# Side-chain changes in an antibody Fv against a bacterial excisionase

The starting design was an antibody Fv modelled against a bacterial excisionase, with each chain numbered sequentially.

Target: MTITYVKLGWVKAKIIEQHKGFTDDALNRMRQTGKIVEGVHWKKVRGVVVYNYEKLDEYFDNDGIAA

Starting design: VH: QVQLQQPGTELVKPGASVKLSCKASGYTFTNYLIHWVKQRPGQGLEWIGHIVFENGYTNYNEKFKRMATLTVDKSSSTAYMQLSSLTSEDSAVYYCARFHYNRGVLFDYWGQGTSVTVSS VL: EIQMTQTTSSLSASLGDRVTISCRASQDIDDDLNWYQQKPDGTVKLLIYYTSNLYSGVPSRFSGSGSGTDYSLTISNLEQEDIATYFCQQVFQMPYTFGGGTKLEIK

Predicted structure:
Amino acid sequence: MTITYVKLGWVKAKIIEQHKGFTDDALNRMRQTGKIVEGVHWKKVRGVVVYNYEKLDEYFDNDGIAA
Amino acid sequence: QVQLQQPGTELVKPGASVKLSCKASGYTFTNYLIHWVKQRPGQGLEWIGHIVFENGYTNYNEKFKRMATLTVDKSSSTAYMQLSSLTSEDSAVYYCARFHYNRGVLFDYWGQGTSVTVSS
Amino acid sequence: EIQMTQTTSSLSASLGDRVTISCRASQDIDDDLNWYQQKPDGTVKLLIYYTSNLYSGVPSRFSGSGSGTDYSLTISNLEQEDIATYFCQQVFQMPYTFGGGTKLEIK
Repeated sequence: MTITYVKLGWVKAKIIEQHKGFTDDALNRMRQTGKIVEGVHWKKVRGVVVYNYEKLDEYFDNDGIAA
Repeated sequence: QVQLQQPGTELVKPGASVKLSCKASGYTFTNYLIHWVKQRPGQGLEWIGHIVFENGYTNYNEKFKRMATLTVDKSSSTAYMQLSSLTSEDSAVYYCARFHYNRGVLFDYWGQGTSVTVSS
Repeated sequence: EIQMTQTTSSLSASLGDRVTISCRASQDIDDDLNWYQQKPDGTVKLLIYYTSNLYSGVPSRFSGSGSGTDYSLTISNLEQEDIATYFCQQVFQMPYTFGGGTKLEIK
């Protein structure tokens, strides 16, 4: 059996919460700190904040190791 | 070796603009931002803003938004900061620094800084 | 914006001493605090990130501690090469802000 993973791409906070458990408030906090970066992990589309699911996976899988 | 090369000095006249360069080398730029920091003589450091090297997205400290413009040229691996309508208050050393966007907010490598002197 | 205060602007110490540099934030910054060393020639290096994590290649005589609003950098067994100005930086909230710096001199 071959398992194929579908890229989710740019999604609203609700999808991130359902899959990763981070609330909209937590994500908003991360945006305010700049820990997640506009143009990389999130962007605005017509005033609505969306997140790149795969880029957030990269961020959360990183354990804070510098250089 | 990771390097952020900046010119050593720039002399400009009041009211003019200057474009400062920061040439990156010795690493793969894919996951990095370039930040810019101002230091007036004998004073602390001020964060100006950052630019995502790969796609040119910017974020600015509101204090600098009206006078600083950040750009990148991916083909030359160079980030730029243009400072406009300069006054003597803008005489300072301007650093660029890099930040890996998945590893927390930390500026792990800095350029040597460009000393900008605004002379009347 | 968050104000970062390093009350001591200049500090003199002897080789081999243990020195502590203080940094206070105007609000709780949840350990989002970095330390930088600026040598007399202007060279800037990251020492400590997230309050207490030693950056790669930094000597173990450097350490960081603190929480809430109060943070410190400790240098044990002071060496000649440690002559520098030390800056704290909060990264809890944009715009990121720095302390005013503490200049360390060897007597």

All structures and outcomes described here are structural-model predictions, unverified by experiment.

The Fv sat across a target loop and its neighboring helices. VH L33, V52, F99 and Y101 covered the target's V37 and V40, while VH N102 hydrogen-bonded to target H41. VL D32 formed a salt bridge with target K35, and the third VL loop met target R29, Q32 and T33. Each candidate was built on, and compared with, the best so far, called the working design.

## VH R98→P / VL V91→I

This pair left predicted binding essentially unchanged and was not kept. Neither arginine nor proline at VH 98 held a steady target contact, and either branched side chain at VL 91 only grazed target T33. Packing of VH F99 on target V37 and VH N102 on target N62 disappeared at no evident cost.

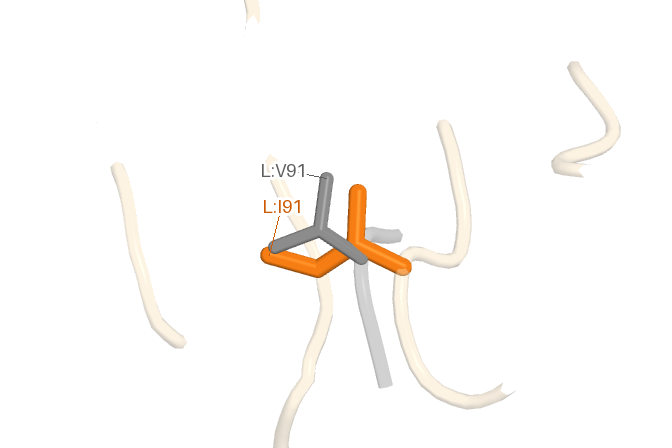
VL V91→I, with no target residue near enough to draw; close-ups show old side chains in gray, new ones in orange and target residues in blue. In every panel, a dashed line is a polar contact in that particular model; some don't hold up in repeat predictions, and the text doesn't count them.

## VH H50→M / VH Y101→M

With these methionines, the modelled interface deteriorated sharply. VH H50 had only brushed target V37, whereas VH Y101 had packed against target V37, V40 and H41 and hydrogen-bonded to K55. The discarded candidate had no reliable pose, so neither new contacts nor individual blame could be assigned.

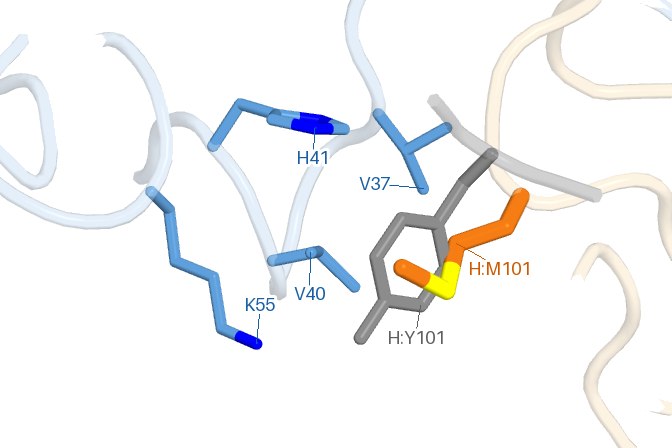
VH Y101→M with target V37, V40, H41 and K55.

## VH N31→D

The calculation strongly disfavored this change, which was dropped. VH N31, in the first VH loop, had no persistent target contact, yet with aspartate the Fv could not be placed confidently. The change added negative charge without much altering shape, but the contacts did not explain the result.

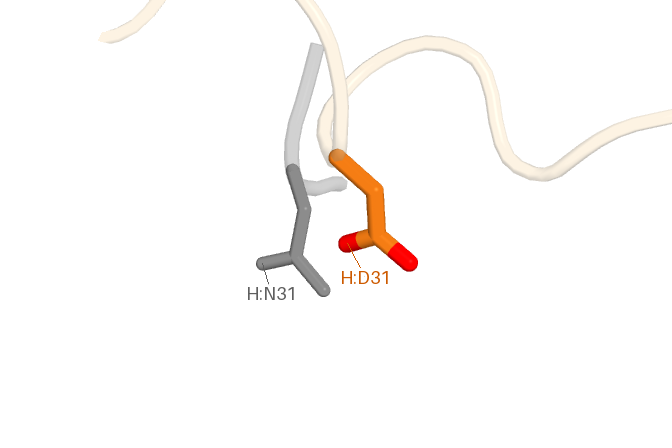
VH N31→D laid onto the earlier design's pose, with no target residue near enough to draw.

## VH Y101→T / VL Y49→L

These changes were computed to be roughly neutral, and the working design stood. Threonine kept contact with target V37 but gave up the tyrosine's other partners. Leucine at framework position VL 49 lost the packing on target A66, and VH N102 stopped packing on target E58. Apparently neither ring was indispensable here.

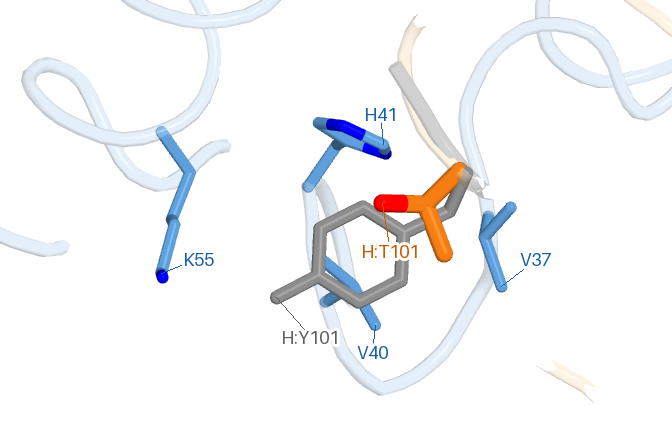
VH Y101→T with target V37, V40, H41 and K55.

## VH F99→Q / VL V91→I

Predicted binding was much stronger, and this candidate became the working design. VH F99 had packed on target V37; the polar glutamine touched G34 and V37 only lightly. VL I91 still grazed target T33, while VH Y101 gained a backbone hydrogen bond to target H41.

Removing the phenyl ring may have let the third VH loop settle better. The earlier neutral pair containing VL V91→I hinted that glutamine mattered more, but neither change was tested alone.

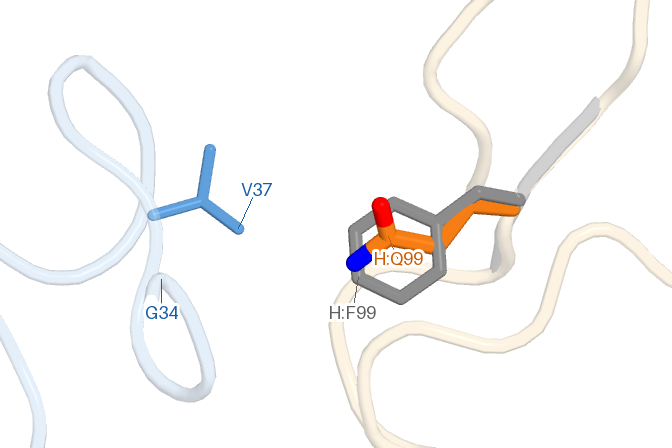
VH F99→Q with target G34 and V37.

## VH Y101→I

The modelled interface improved, and isoleucine was carried forward. Tyrosine had packed on target V40 and H41 and hydrogen-bonded to H41 and K55. Isoleucine made only glancing contact with target K35, V37, V40, H41 and Y59. A compact hydrophobic side chain might fit more easily beside the valines, although the contacts alone did not account for the gain.

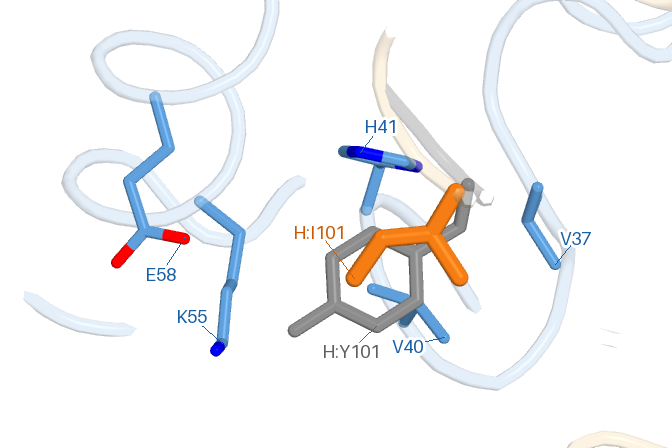
VH Y101→I with target V37, V40, H41, K55 and E58.

## VH G104→D

Aspartate was computed to be highly unfavorable, so glycine stayed. Where glycine had skimmed target I65, aspartate hydrogen-bonded to target Y59 and packed on G64. However, VH V105 lost its packing on target G34, and VH N59 lost a hydrogen bond to target E38 present in the working design. The loop may have needed glycine's small size or backbone freedom.

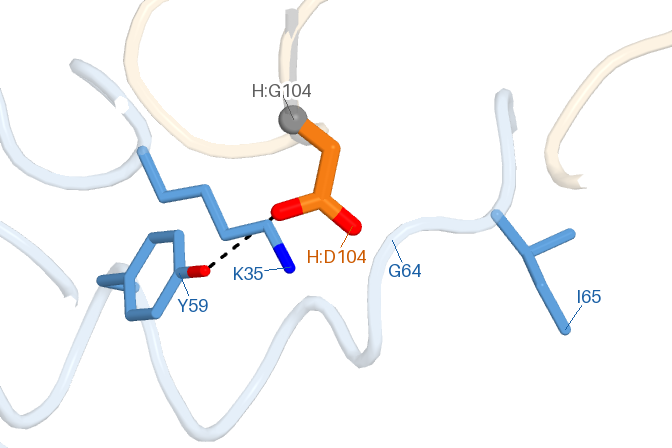
VH G104→D with target K35, Y59, G64 and I65.

## VH L33→I / VL Y96→N

Predicted binding was weaker, and both changes were dropped. Isoleucine packed on target V37 as leucine had, but the short asparagine lost the tyrosine's hydrogen bond to the target T33 backbone. VH I101 gained contacts with target V40 and H41, and VH N102 bonded to the target Y59 backbone. These gains evidently fell short, and the VH N59 bond to target E38 vanished.

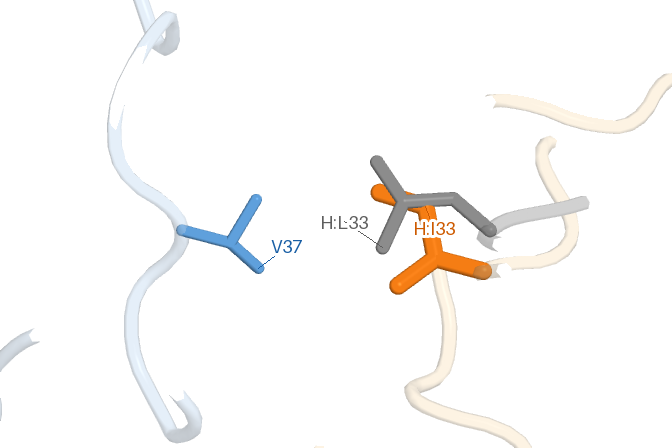
VH L33→I with target V37.

## VL Y96→F

This change was disfavored by the calculation and not retained. Without the hydroxyl, the ring could not hydrogen-bond to the target T33 backbone and merely brushed that residue. VH N59 again lost target E38, so the cost may have involved a wider shift of the interface as well as the missing hydroxyl.

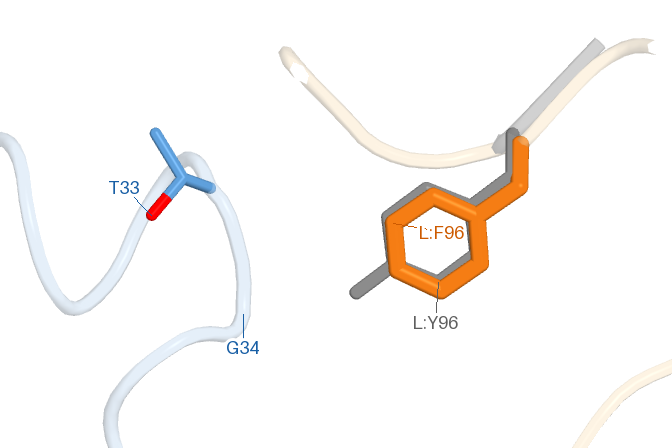
VL Y96→F with target T33 and G34.

## VL Q93→E

Glutamate made little difference to predicted binding, and glutamine remained. Both only grazed target Q32 and T33, suggesting that this peripheral position could tolerate negative charge but gained nothing from it.

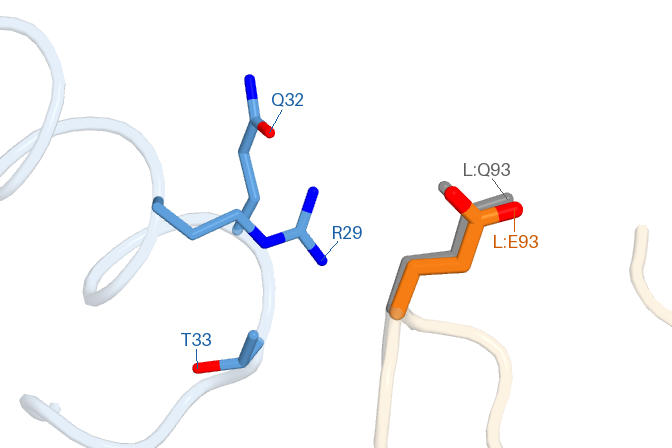
VL Q93→E with target R29, Q32 and T33.

## VH N102→M

The modelled interface deteriorated greatly, and methionine was rejected. It preserved the asparagine's packing on target E58, Y59 and N62, but replaced the hydrogen bond to H41 with simple packing. Because this change was made alone, it suggested that the site needed a compact polar group able to pair with the histidine.

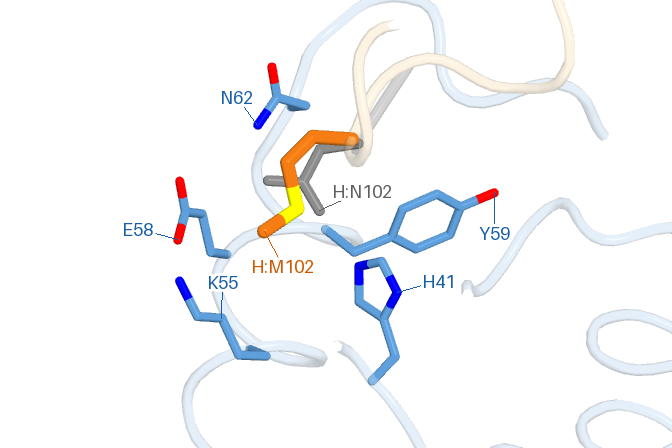
VH N102→M with target H41, K55, E58, Y59 and N62.

## VL Y49→N / VL Q93→V

Together these were computed to be unfavorable and were set aside. VL Y49 had by now packed on target I65, a contact asparagine lost. Valine, like glutamine, only skimmed target Q32 and T33. VL Y50 also lost its packing on target K35, though VH V105 gained some there. Reduced aromatic cover may have contributed, but the changes were not separated.

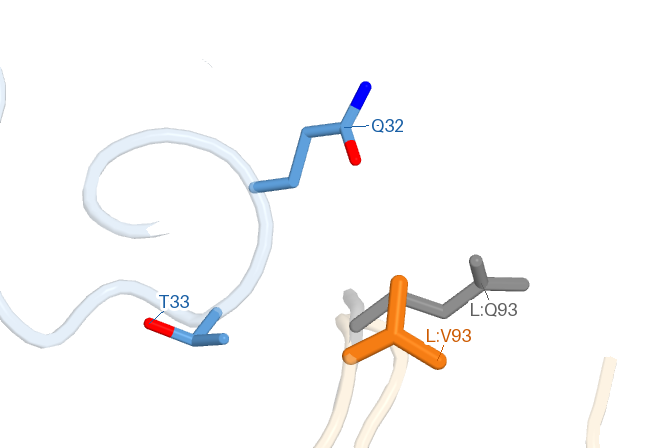
VL Q93→V with target Q32 and T33.

## VH Y57→H / VL Y96→P

This combination weakened predicted binding and was discarded. Histidine kept the tyrosine's packing on target E38 and G39 and added a hydrogen bond to the E38 backbone. Proline lost steady contact with the target, including the T33 bond. VL M94 gained contacts with target Q32 and T33, and VH I101 with V40, but VH N59 again lost target E38. Either change could have been responsible.

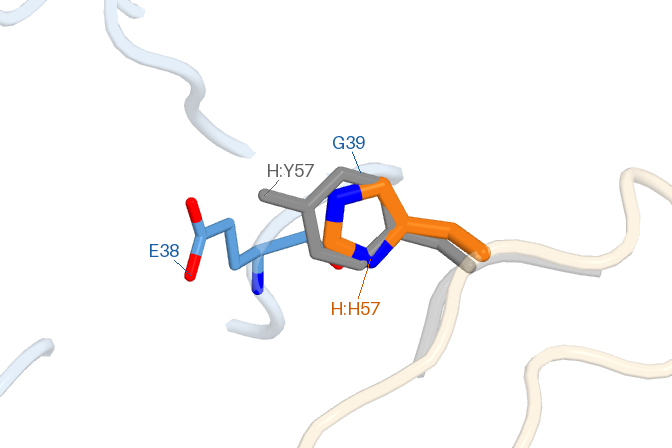
VH Y57→H with target E38 and G39.

## VH N102→L / VL Y50→S

The calculation heavily disfavored this pair, leaving the working design in place. Leucine packed on target E58, Y59 and N62 but, like methionine, lacked the hydrogen bond to H41. Serine gave up the tyrosine's packing on target K35 and I65. The result was consistent with a need for asparagine, though the missing ring may also have mattered.

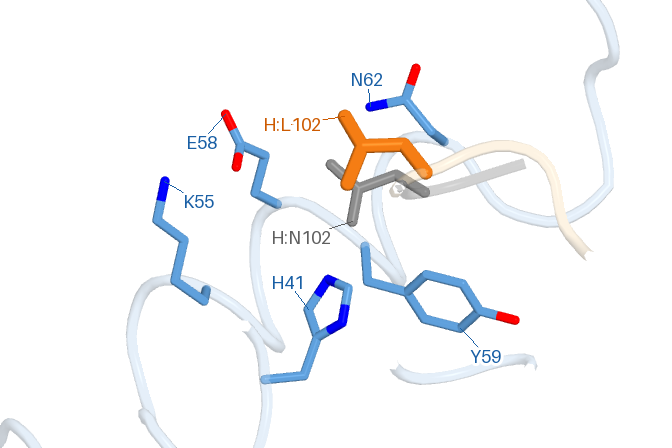
VH N102→L with target H41, K55, E58, Y59 and N62.

## VH Y57→K / VH V105→H

Predicted binding was far weaker, and neither change was kept. Despite its complementary charge, lysine scarcely reached target E38 and lost the ring's packing on E38 and G39. Histidine retained the valine's packing on target G34, bonded to its backbone and reached K35. Meanwhile VH V52, VH N59 and VL Y50 lost their contacts with target V40, E38 and K35, respectively, suggesting a broadly disturbed fit.

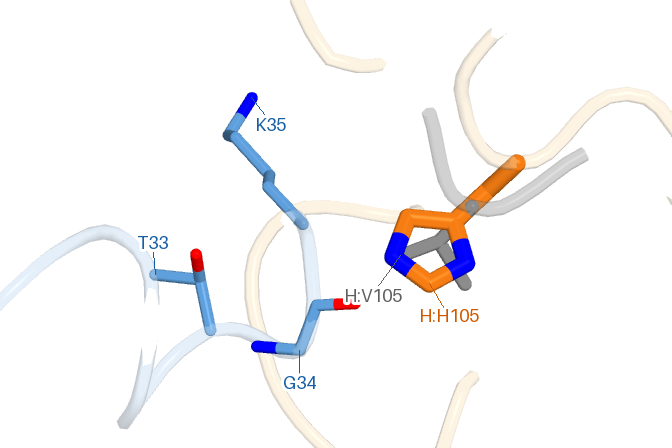
VH V105→H with target T33, G34 and K35.

## VL D30→R / VL Y96→Q

The modelled interface improved, making this the working design. Neither residue at VL 30 contacted the target steadily, and glutamine at VL 96 only brushed target T33, losing the tyrosine's hydrogen bond. However, VL M94 gained a backbone-to-backbone bond with target Q32 and packing on T33, while VH V105 packed on target K35.

Unlike the other VL 96 candidates, this one preserved the VH N59 bond to target E38. The T33 hydrogen bond was thus dispensable here, although credit could not be divided between glutamine and the charge reversal.

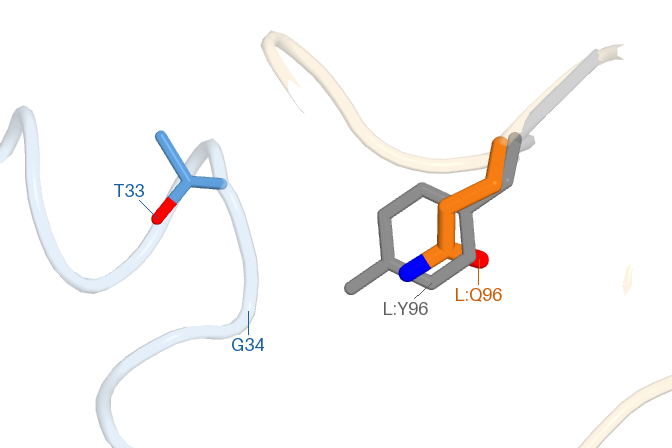
VL Y96→Q with target T33 and G34.

## VH Y57→W / VL F92→Y

These aromatic exchanges were computed to be about neutral and were not adopted. Tryptophan covered target E38 and G39 as tyrosine had. At VL 92, either ring packed on target R29 while the VL backbone hydrogen-bonded to it. The extra bulk and hydroxyl found no new partners.

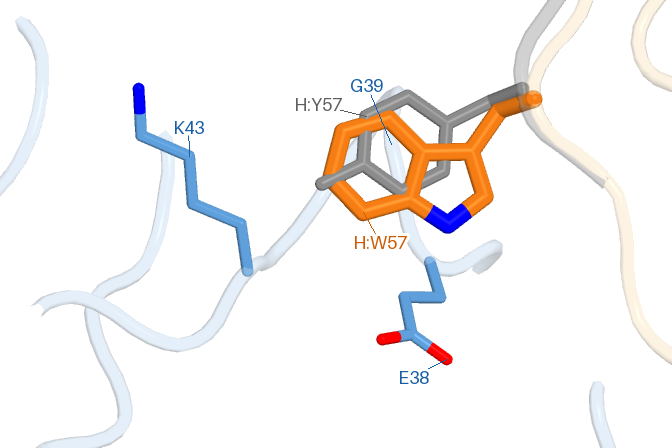
VH Y57→W with target E38, G39 and K43.

## The final design

The best design combined VH F99→Q / VH Y101→I / VL D30→R / VL V91→I / VL Y96→Q. Its interface was modelled with confidence, and its predicted binding was much stronger than that of the starting design.

Final design: VH: QVQLQQPGTELVKPGASVKLSCKASGYTFTNYLIHWVKQRPGQGLEWIGHIVFENGYTNYNEKFKRMATLTVDKSSSTAYMQLSSLTSEDSAVYYCARQHINRGVLFDYWGQGTSVTVSS VL: EIQMTQTTSSLSASLGDRVTISCRASQDIRDDLNWYQQKPDGTVKLLIYYTSNLYSGVPSRFSGSGSGTDYSLTISNLEQEDIATYFCQQIFQMPQTFGGGTKLEIK

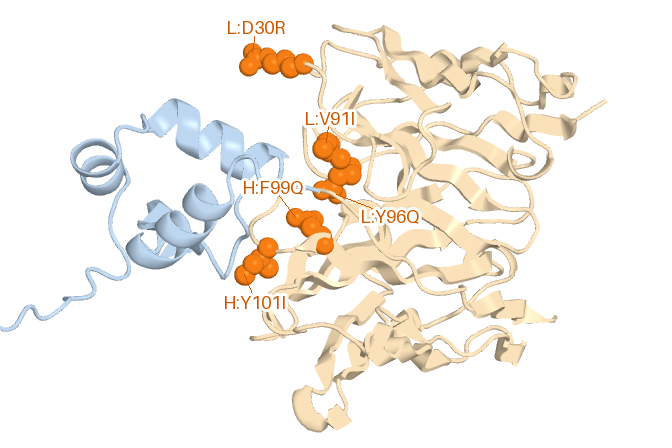
The final complex, with the target in pale blue, the binder in pale orange and side chains that differ from the start as orange spheres.

## What the target wanted from a binder

The predictions most clearly favored asparagine at VH 102, hydrogen-bonding to target H41 beside E58, Y59 and N62. Along the target's V37–V40 loop, the best design used aliphatic VH L33 and V52, a large aromatic ring at VH 57, and the amides of VH N55 and N59. Every candidate seen to lose the VH N59 bond to target E38 fared worse.

Target K35 was held by acidic VL D32 and flanked by VL Y50 and VH V105. Target R29 met a ring at VL 92, and target Q32 met the VL M94 backbone. The calculation also favored isoleucine over tyrosine at VH 101 and, in their paired settings, glutamine at VH 99 and VL 96.

The predictions argued against hydrophobic replacements for VH N102, aspartate at VH 31 or 104, and phenylalanine at VL 96. New local hydrogen bonds were not enough when established contacts elsewhere were lost.